Student: An aspartate stands out on our target, the N-terminal domain of co-chaperone DjlA: it sits in a loop beside a hydrophobic patch, paired with arginine from the starting minibinder.

Target: MTVNNLTPLELVTHLFSCLQISDNQIDWEEKEVWADTLSALFPDHTPDRAQEILQSAYQTILPMDNFGRKNHLIAICKKLKDHYSKEELQNELAPKITELINADGMVLTAEVDSATIVAEKLGITIDISEN

Starting binder: SARERAIRKAKKLVRKFKKLLKKVEKQGDKKKAERLKELIDAIEAAVEAGTGLMYINIASLVVLRLLKRYGLAEEAKELIKDEKEIAAEVRKAN

Modelled complex:
């Protein structure tokens, strides 16, 4: 499986799928964080196309073991750096990871491990958003 | 250094997290306590190793959120400043 042909919208969707899939469930509030991220980064996306891409990402990632999911996430991060500067990722993506935490989308050590990979590979830091 | 300051602040935060974990354990829901303990233990291990600043930051945010969810919102609120100080040092070290 290769990430080289994924569009930025697909890359972001795969990233959130990796962050959320540890218990094989995506709840309502977690899906909203992903949708908000797409609206911020891809204002012209269509919901039907986004939903198709989410389903495809899920089908790709679900059969992977933990090692495969981590390698996939690393590859996703590398490709995202080809499309966005560190400043863009820090300003647009890091707050969405905070929103995911606030929506209870991150409760397991495996999910925190995945978020750590994202933060380290993209060179961004995750802050509590209170202002 | 920012790394050393972050580790020192995280050591203090871990001690506070352990006190609050005891309160969650007394609530009787073993799954909640187990998940919280796993995260706190992982933070402590990173602190003792003097490494894993990004993990310390993210895991601490998750612990604060879980404490709020588990009925300790006022206690978690008191620790937000401590976590913000850690995050600032991690950003400087990054």
């Amino acid at each position: 499986m290769t990430v080289n042909n994924l569009t930025p919208l697909e890359l972001v969707t795969h990233l959130f799928s990796c962050l959320q899939i540890s218990d094989n469930q995506i709840d309502w509030e977690e899906k909203e964080v992903w949708a908000d991220t797409l609206s911020a980064l891809f204002p012209d996306h269509t919901p039907d196309r986004a939903q198709e891409i989410l389903q495809s990402a899920y089908q790709t990632i679900l059969p992977m073991d933990n090692f495969g999911r981590k390698n996939h996430l690393i590859a996703i991060c590398k490709k995202l750096k080809d499309h966005y500067s560190k400043e863009e990722l820090q300003n647009e993506l890091a707050p969405k990871i905070t929103e995911l935490i606030n929506a209870d989308g991150m409760v397991l050590t495996a999910e925190v491990d995945s978020a750590t990979i994202v933060a380290e590979k993209l060179g961004i830091t995750i802050d509590i958003s209170e202002n | 250094s920012a790394r050393e300051r972050a580790i020192r602040k995280a050591k203090k935060l871990v001690r506070k997290f352990k006190k609050l974990l005891k309160k969650v354990e007394k609530q009787g829901d073993k799954k909640k306590a187990e998940r919280l303990k796993e995260l706190i233990d992982a933070i402590e291990a990173a602190v003792e190793a003097g490494t894993g600043l990004m993990y310390i930051n993210i895991a601490s945010l998750v612990v604060l959120r879980l404490l709020k969810r588990y009925g300790l919102a006022e206690e978690a609120k008191e620790l937000i400043k401590d976590e913000k100080e850690i995050a600032a040092e991690v950003r400087k070290a990054n």

Tutor: That is the target's Asp104. Every structure and binding effect we discuss is computed, not measured. Each step changes the binder and is compared with the working design, the best so far.

Student: What about R65H? In helix 3, Arg65 touches the target's Ile101 and Asn102 and forms a salt bridge with Asp104.

Tutor: Predicted affinity is higher, so this becomes the working design. Histidine keeps that packing and hydrogen-bonds to Asp104 and Ile101's backbone, which probably compensates for the salt bridge.

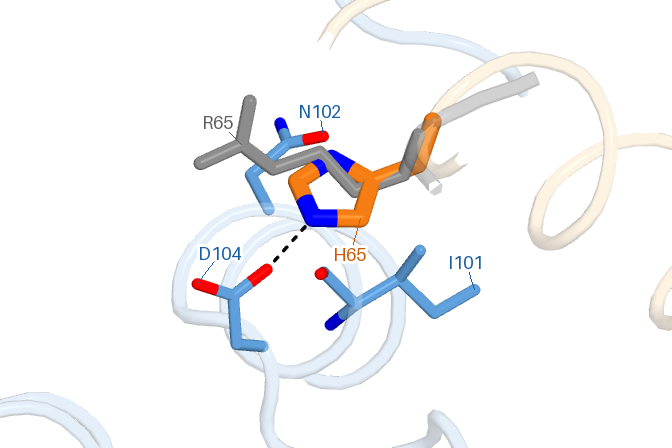
R65H near target Ile101, Asn102 and Asp104, with the old side chain gray, the new orange and target residues blue. Throughout, dashed lines are the polar contacts of just the one model drawn; only those that persist from model to model count as bonds in the text.

Student: And A59V, where helix 3 grazes the target's Val112?

Tutor: The predicted effect is strongly negative, and alanine stays. No reliable binding arrangement emerges; perhaps a branched side chain lacks room here.

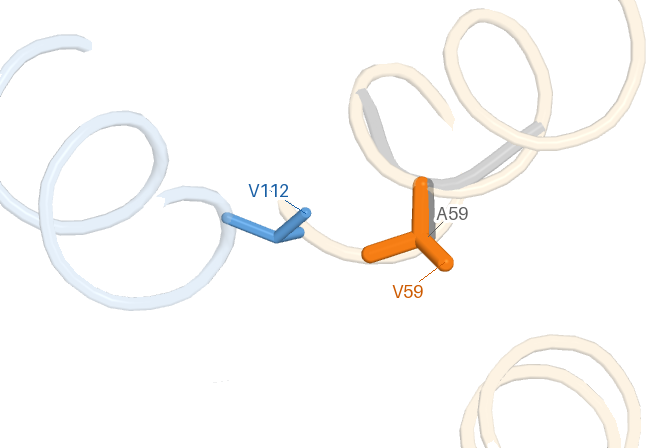
A59V overlaid on the earlier pose, beside target Val112.

Student: Next come Y55N and A87I. Tyr55 lies against target Val112 and Thr116; Ala87, in helix 4, skims Thr125 through Asp127.

Tutor: Predicted affinity is far lower, so both are dropped. The binder's placement becomes uncertain. Losing the aromatic cover or crowding the target's loop could each explain it.

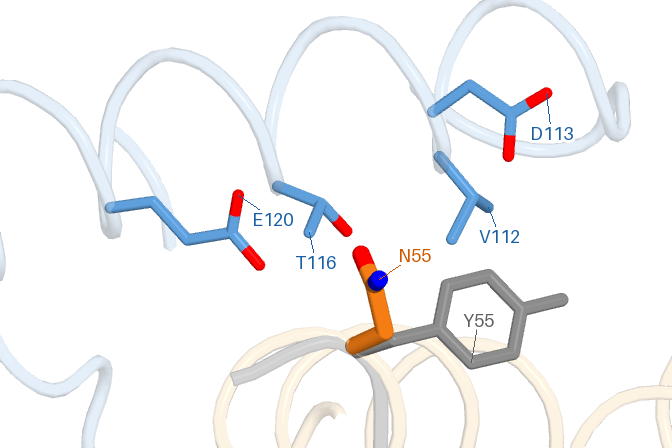
Y55N overlaid on the earlier pose, near target Val112 and Thr116.

Student: What does N94R do? The binder's terminal Asn94 hydrogen-bonds to the backbone of target Gly123.

Tutor: It has a large negative predicted effect and is discarded. Arginine touches Gly123 without that bond and approaches the target's Lys86, suggesting repulsion. Binder Lys84 also loses its salt bridge to target Glu130.

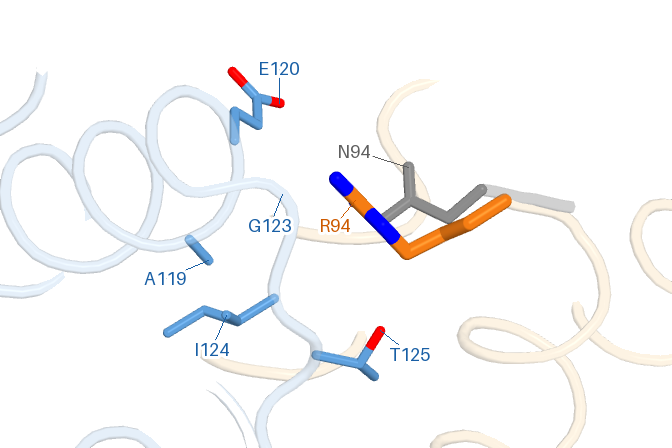
N94R near target Gly123, Ile124 and Thr125.

Student: How about E38P with E83Y? Glu38, in helix 2, hydrogen-bonds to target Thr109; Glu83, in helix 4, hardly reaches Ile128.

Tutor: The predicted effect is positive, and both carry forward. Proline only brushes Thr109, while tyrosine rests on the target's Asp127 and Ile128 and hydrogen-bonds to Ile126's backbone. The ring plausibly helps, though neither change is tested alone.

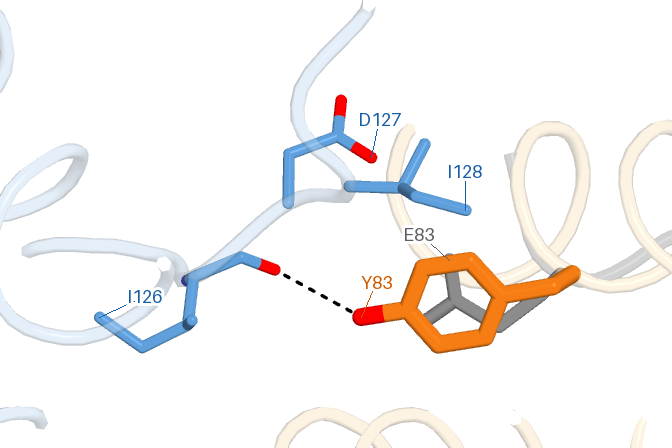
E83Y beside target Ile126, Asp127 and Ile128.

Student: And K84E, where the binder's lysine now leans on target Ile128?

Tutor: Predicted affinity is much lower, so lysine remains. Glutamate lands near the target's Glu130, and this acidic loop probably repels it.

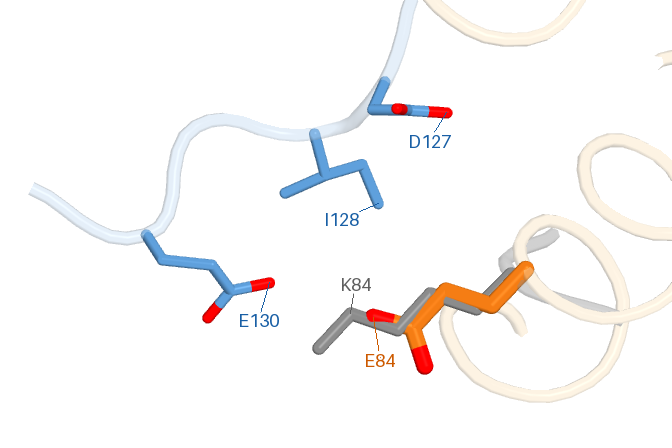
K84E near target Asp127, Ile128 and Glu130.

Student: Consider R35E with H65R. Arg35, in helix 2, grazes target Val107; His65 hydrogen-bonds to Ile101 and Asp104.

Tutor: Together they give lower predicted affinity and are set aside. Glu35 contacts Val107, and Arg65 regains the Asp104 salt bridge. The contacts don't explain the decline, though the reversal at 65 undoes an earlier gain.

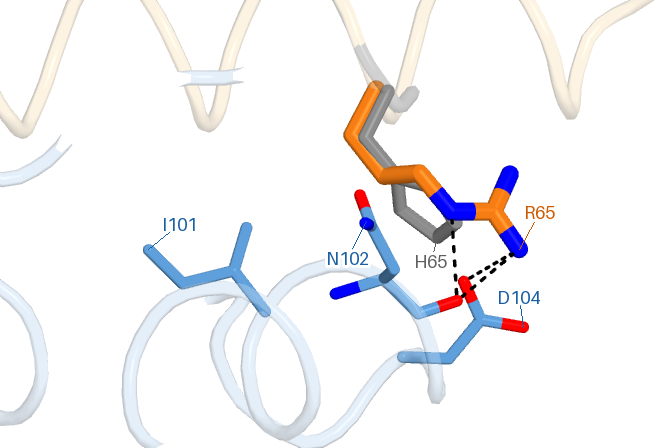
H65R near target Ile101, Asn102 and Asp104.

Student: What of A59I with R91V? Ala59 just reaches target Val112, and Arg91, in helix 4, touches Thr125.

Tutor: The predicted effect is sharply negative, and neither stays. No convincing complex forms. Crowding at 59 would fit the valine result, but shortening Arg91 may contribute.

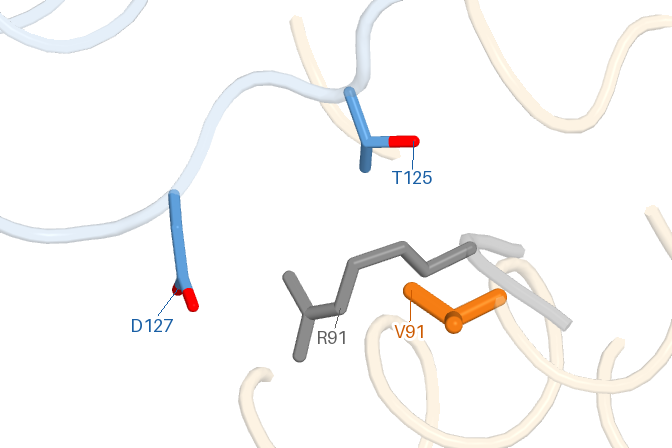
R91V overlaid on the earlier pose, near target Thr125 and Asp127.

Student: Then N57A and V62I, both in helix 3? Asn57 hydrogen-bonds to target Ile126's backbone; Val62 sits against Ile101 and Met106.

Tutor: Both are rejected, with far lower predicted affinity and no dependable placement. Alanine cannot make that side-chain bond, and isoleucine may overfill the hydrophobic patch.

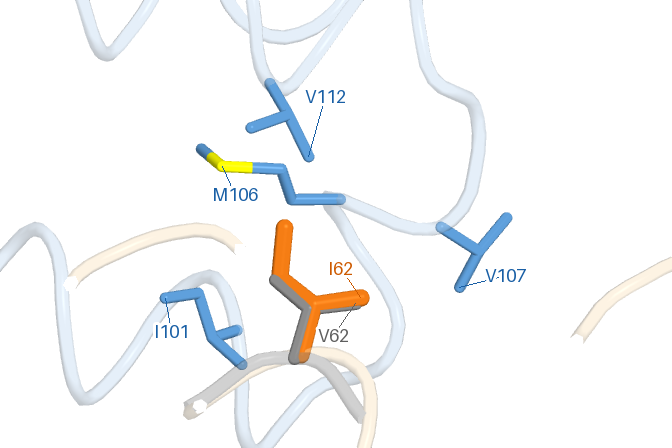
V62I overlaid on the earlier pose, among target Ile101, Met106, Val107 and Val112.

Student: Now take P38E, L61A and H65R. Pro38 brushes target Thr109, Leu61 in helix 3 contacts Ile101 and Ile128, and His65 bonds to Ile101 and Asp104.

Tutor: Predicted affinity is higher, and all three enter the working design. Glu38 recovers its Thr109 hydrogen bond and Arg65 its Asp104 salt bridge. Ala61 makes little contact, but binder Lys84 gains a salt bridge to target Asp127 and a hydrogen bond to Ile128's backbone. Less bulk at 61 may let that loop settle, although no change is isolated.

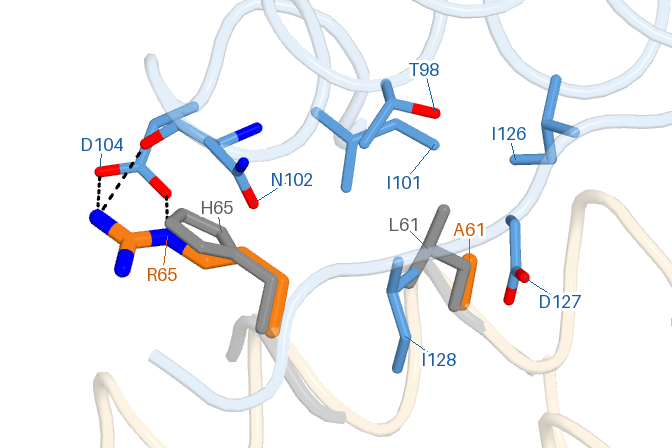
H65R and L61A near target Ile101, Asn102, Asp104 and Ile128.

Student: What about A59S with R69K? In helix 3, Ala59 skims target Val112 and Arg69 touches Asp104.

Tutor: The pair has a strongly negative predicted effect and is dropped. No trustworthy pose appears. Serine adds polarity beside a hydrophobic surface, and lysine lacks arginine's broad, flat tip; either might matter.

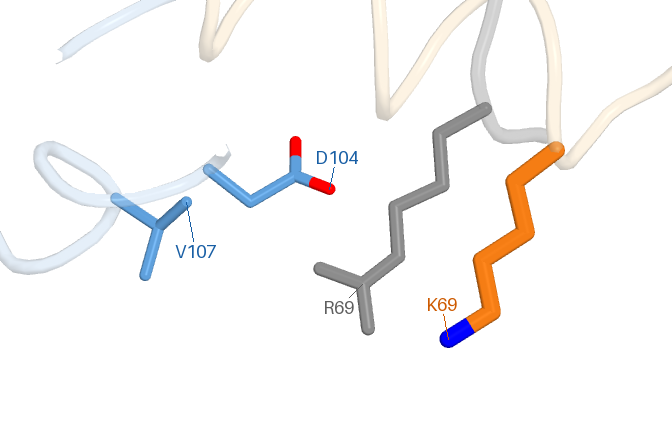
R69K overlaid on the earlier pose, near target Asp104 and Val107.

Student: And V62L with Y83W? Val62 now contacts target Ile101 and Val112, while Tyr83 covers Asp127 and Ile128.

Tutor: Predicted affinity is much lower, so neither is kept. The binding mode is unresolved. Both side chains grow, possibly beyond the space available.

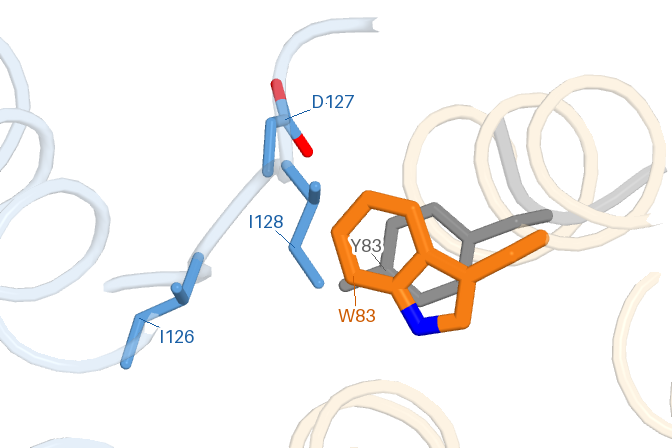
Y83W beside target Ile126, Asp127 and Ile128.

Student: How does M54L fare? Met54, in helix 3, reaches target Ala119, Glu120, Gly123 and Thr125.

Tutor: Methionine stays, because the predicted effect is large and negative. Leucine keeps only Ala119 and Glu120, and binder helix 4 loses contacts with target Asp127 and Ile128. Methionine's flexible reach seems to suit this junction of helix and loop.

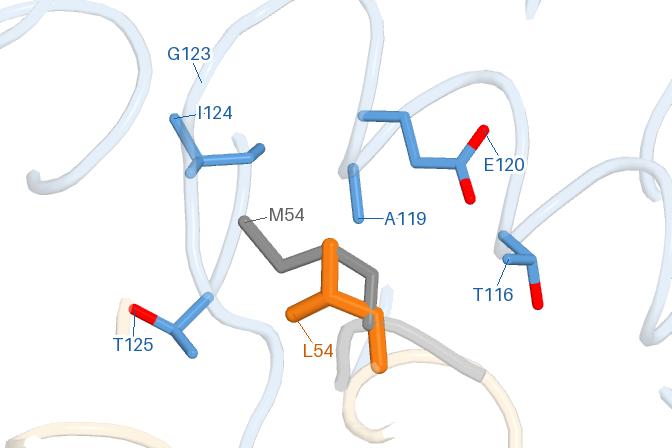
M54L near target Ala119, Glu120, Gly123 and Thr125.

Student: What about R35F? Arg35 now touches target Leu108 and hydrogen-bonds to Thr109 and Val107's backbone.

Tutor: Far lower predicted affinity rules it out. The complex cannot be modelled reliably, perhaps because phenylalanine supplies neither bond.

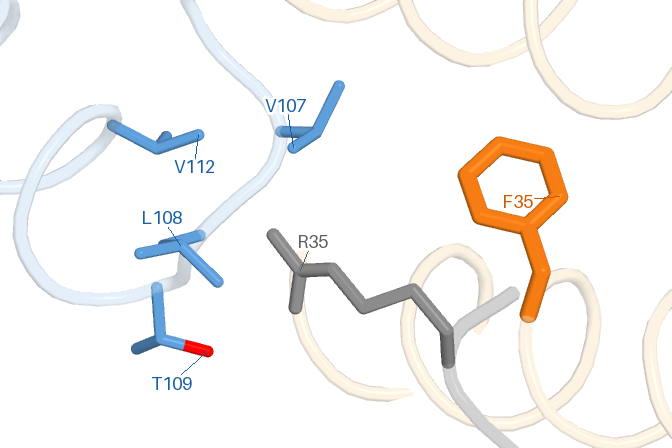
R35F overlaid on the earlier pose, near target Val107, Leu108 and Thr109.

Student: And R35H, replacing that same hydrogen-bonding arginine?

Tutor: The predicted effect is again strongly negative, so arginine remains. Histidine rests against target Val107 and Leu108 without the bonds, suggesting that packing alone is insufficient here.

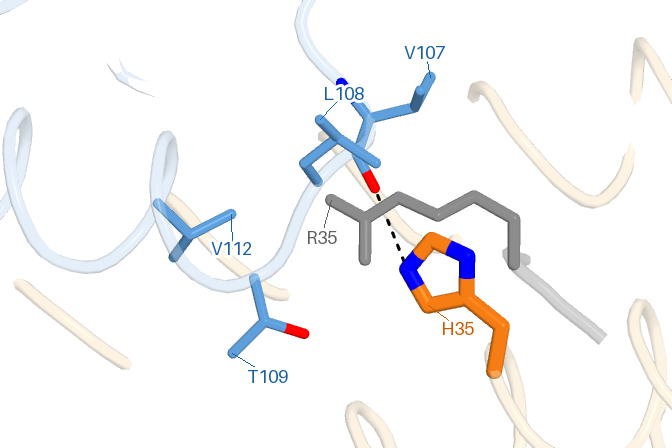
R35H near target Val107, Leu108 and Thr109.

Student: What happens with N57L, Y83H and N94Q? Asn57 bonds to target Ile126's backbone, Tyr83 covers Asp127 and Ile128, and Asn94 bonds to Lys86 and Gly123.

Tutor: Predicted affinity is far lower, and none is retained. The binder shifts: Leu57 scarcely meets the target's loop, His83 bonds to Ser129, and Gln94 to Thr125. Losing the backbone anchors probably contributes, but blame cannot be apportioned.

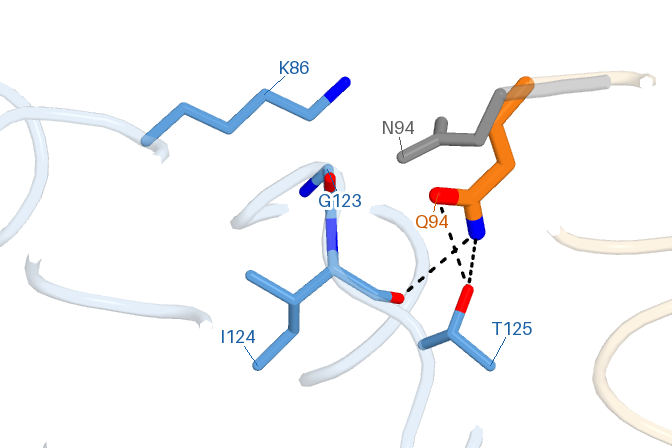
N94Q near target Lys86, Gly123 and Thr125.

Student: Which design comes out best?

Tutor: The one from the P38E, L61A and H65R step. It differs from the start only by L61A and E83Y, with much higher predicted affinity and a confidently modelled interface.

Final binder: SARERAIRKAKKLVRKFKKLLKKVEKQGDKKKAERLKELIDAIEAAVEAGTGLMYINIASAVVLRLLKRYGLAEEAKELIKDYKEIAAEVRKAN

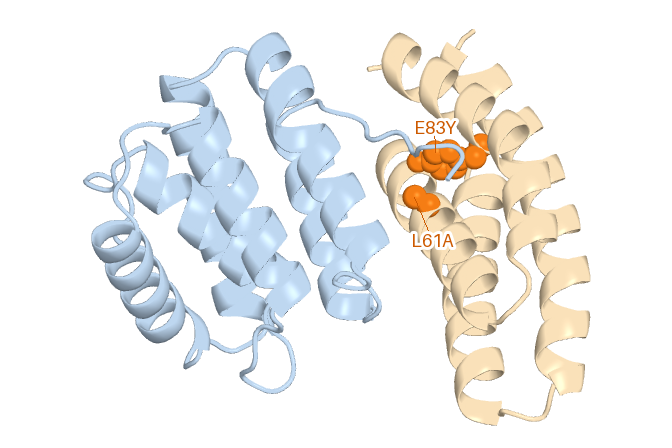
The final complex, target pale blue and binder pale orange, with side chains that differ from the start as orange spheres.

Student: So what does this target want?

Tutor: The predictions favor a closely fitted helix 3. Binder Tyr55, Ile58 and Val62 cover the target's hydrophobic surface around Ile101, Val112 and Ala115, flexible Met54 reaches toward Gly123, and small alanines occupy 59 and 61.

Around that core, they favor hydrogen-bond donors: binder Arg35, Asn57 and Asn94 meet the target backbone at Val107, Ile126 and Gly123. Target Asp104 takes arginine or histidine at 65, depending on context, with Arg69 alongside. The target's acidic loop from Asp127 to Glu130 suits binder Tyr83 and positive Lys84.

They disfavor extra bulk at 59, rings at 35, leucine at 54, negative charge at 84 and arginine at 94. Enlarging Val62 or replacing Asn57 also looks risky, though that evidence comes only from combined changes.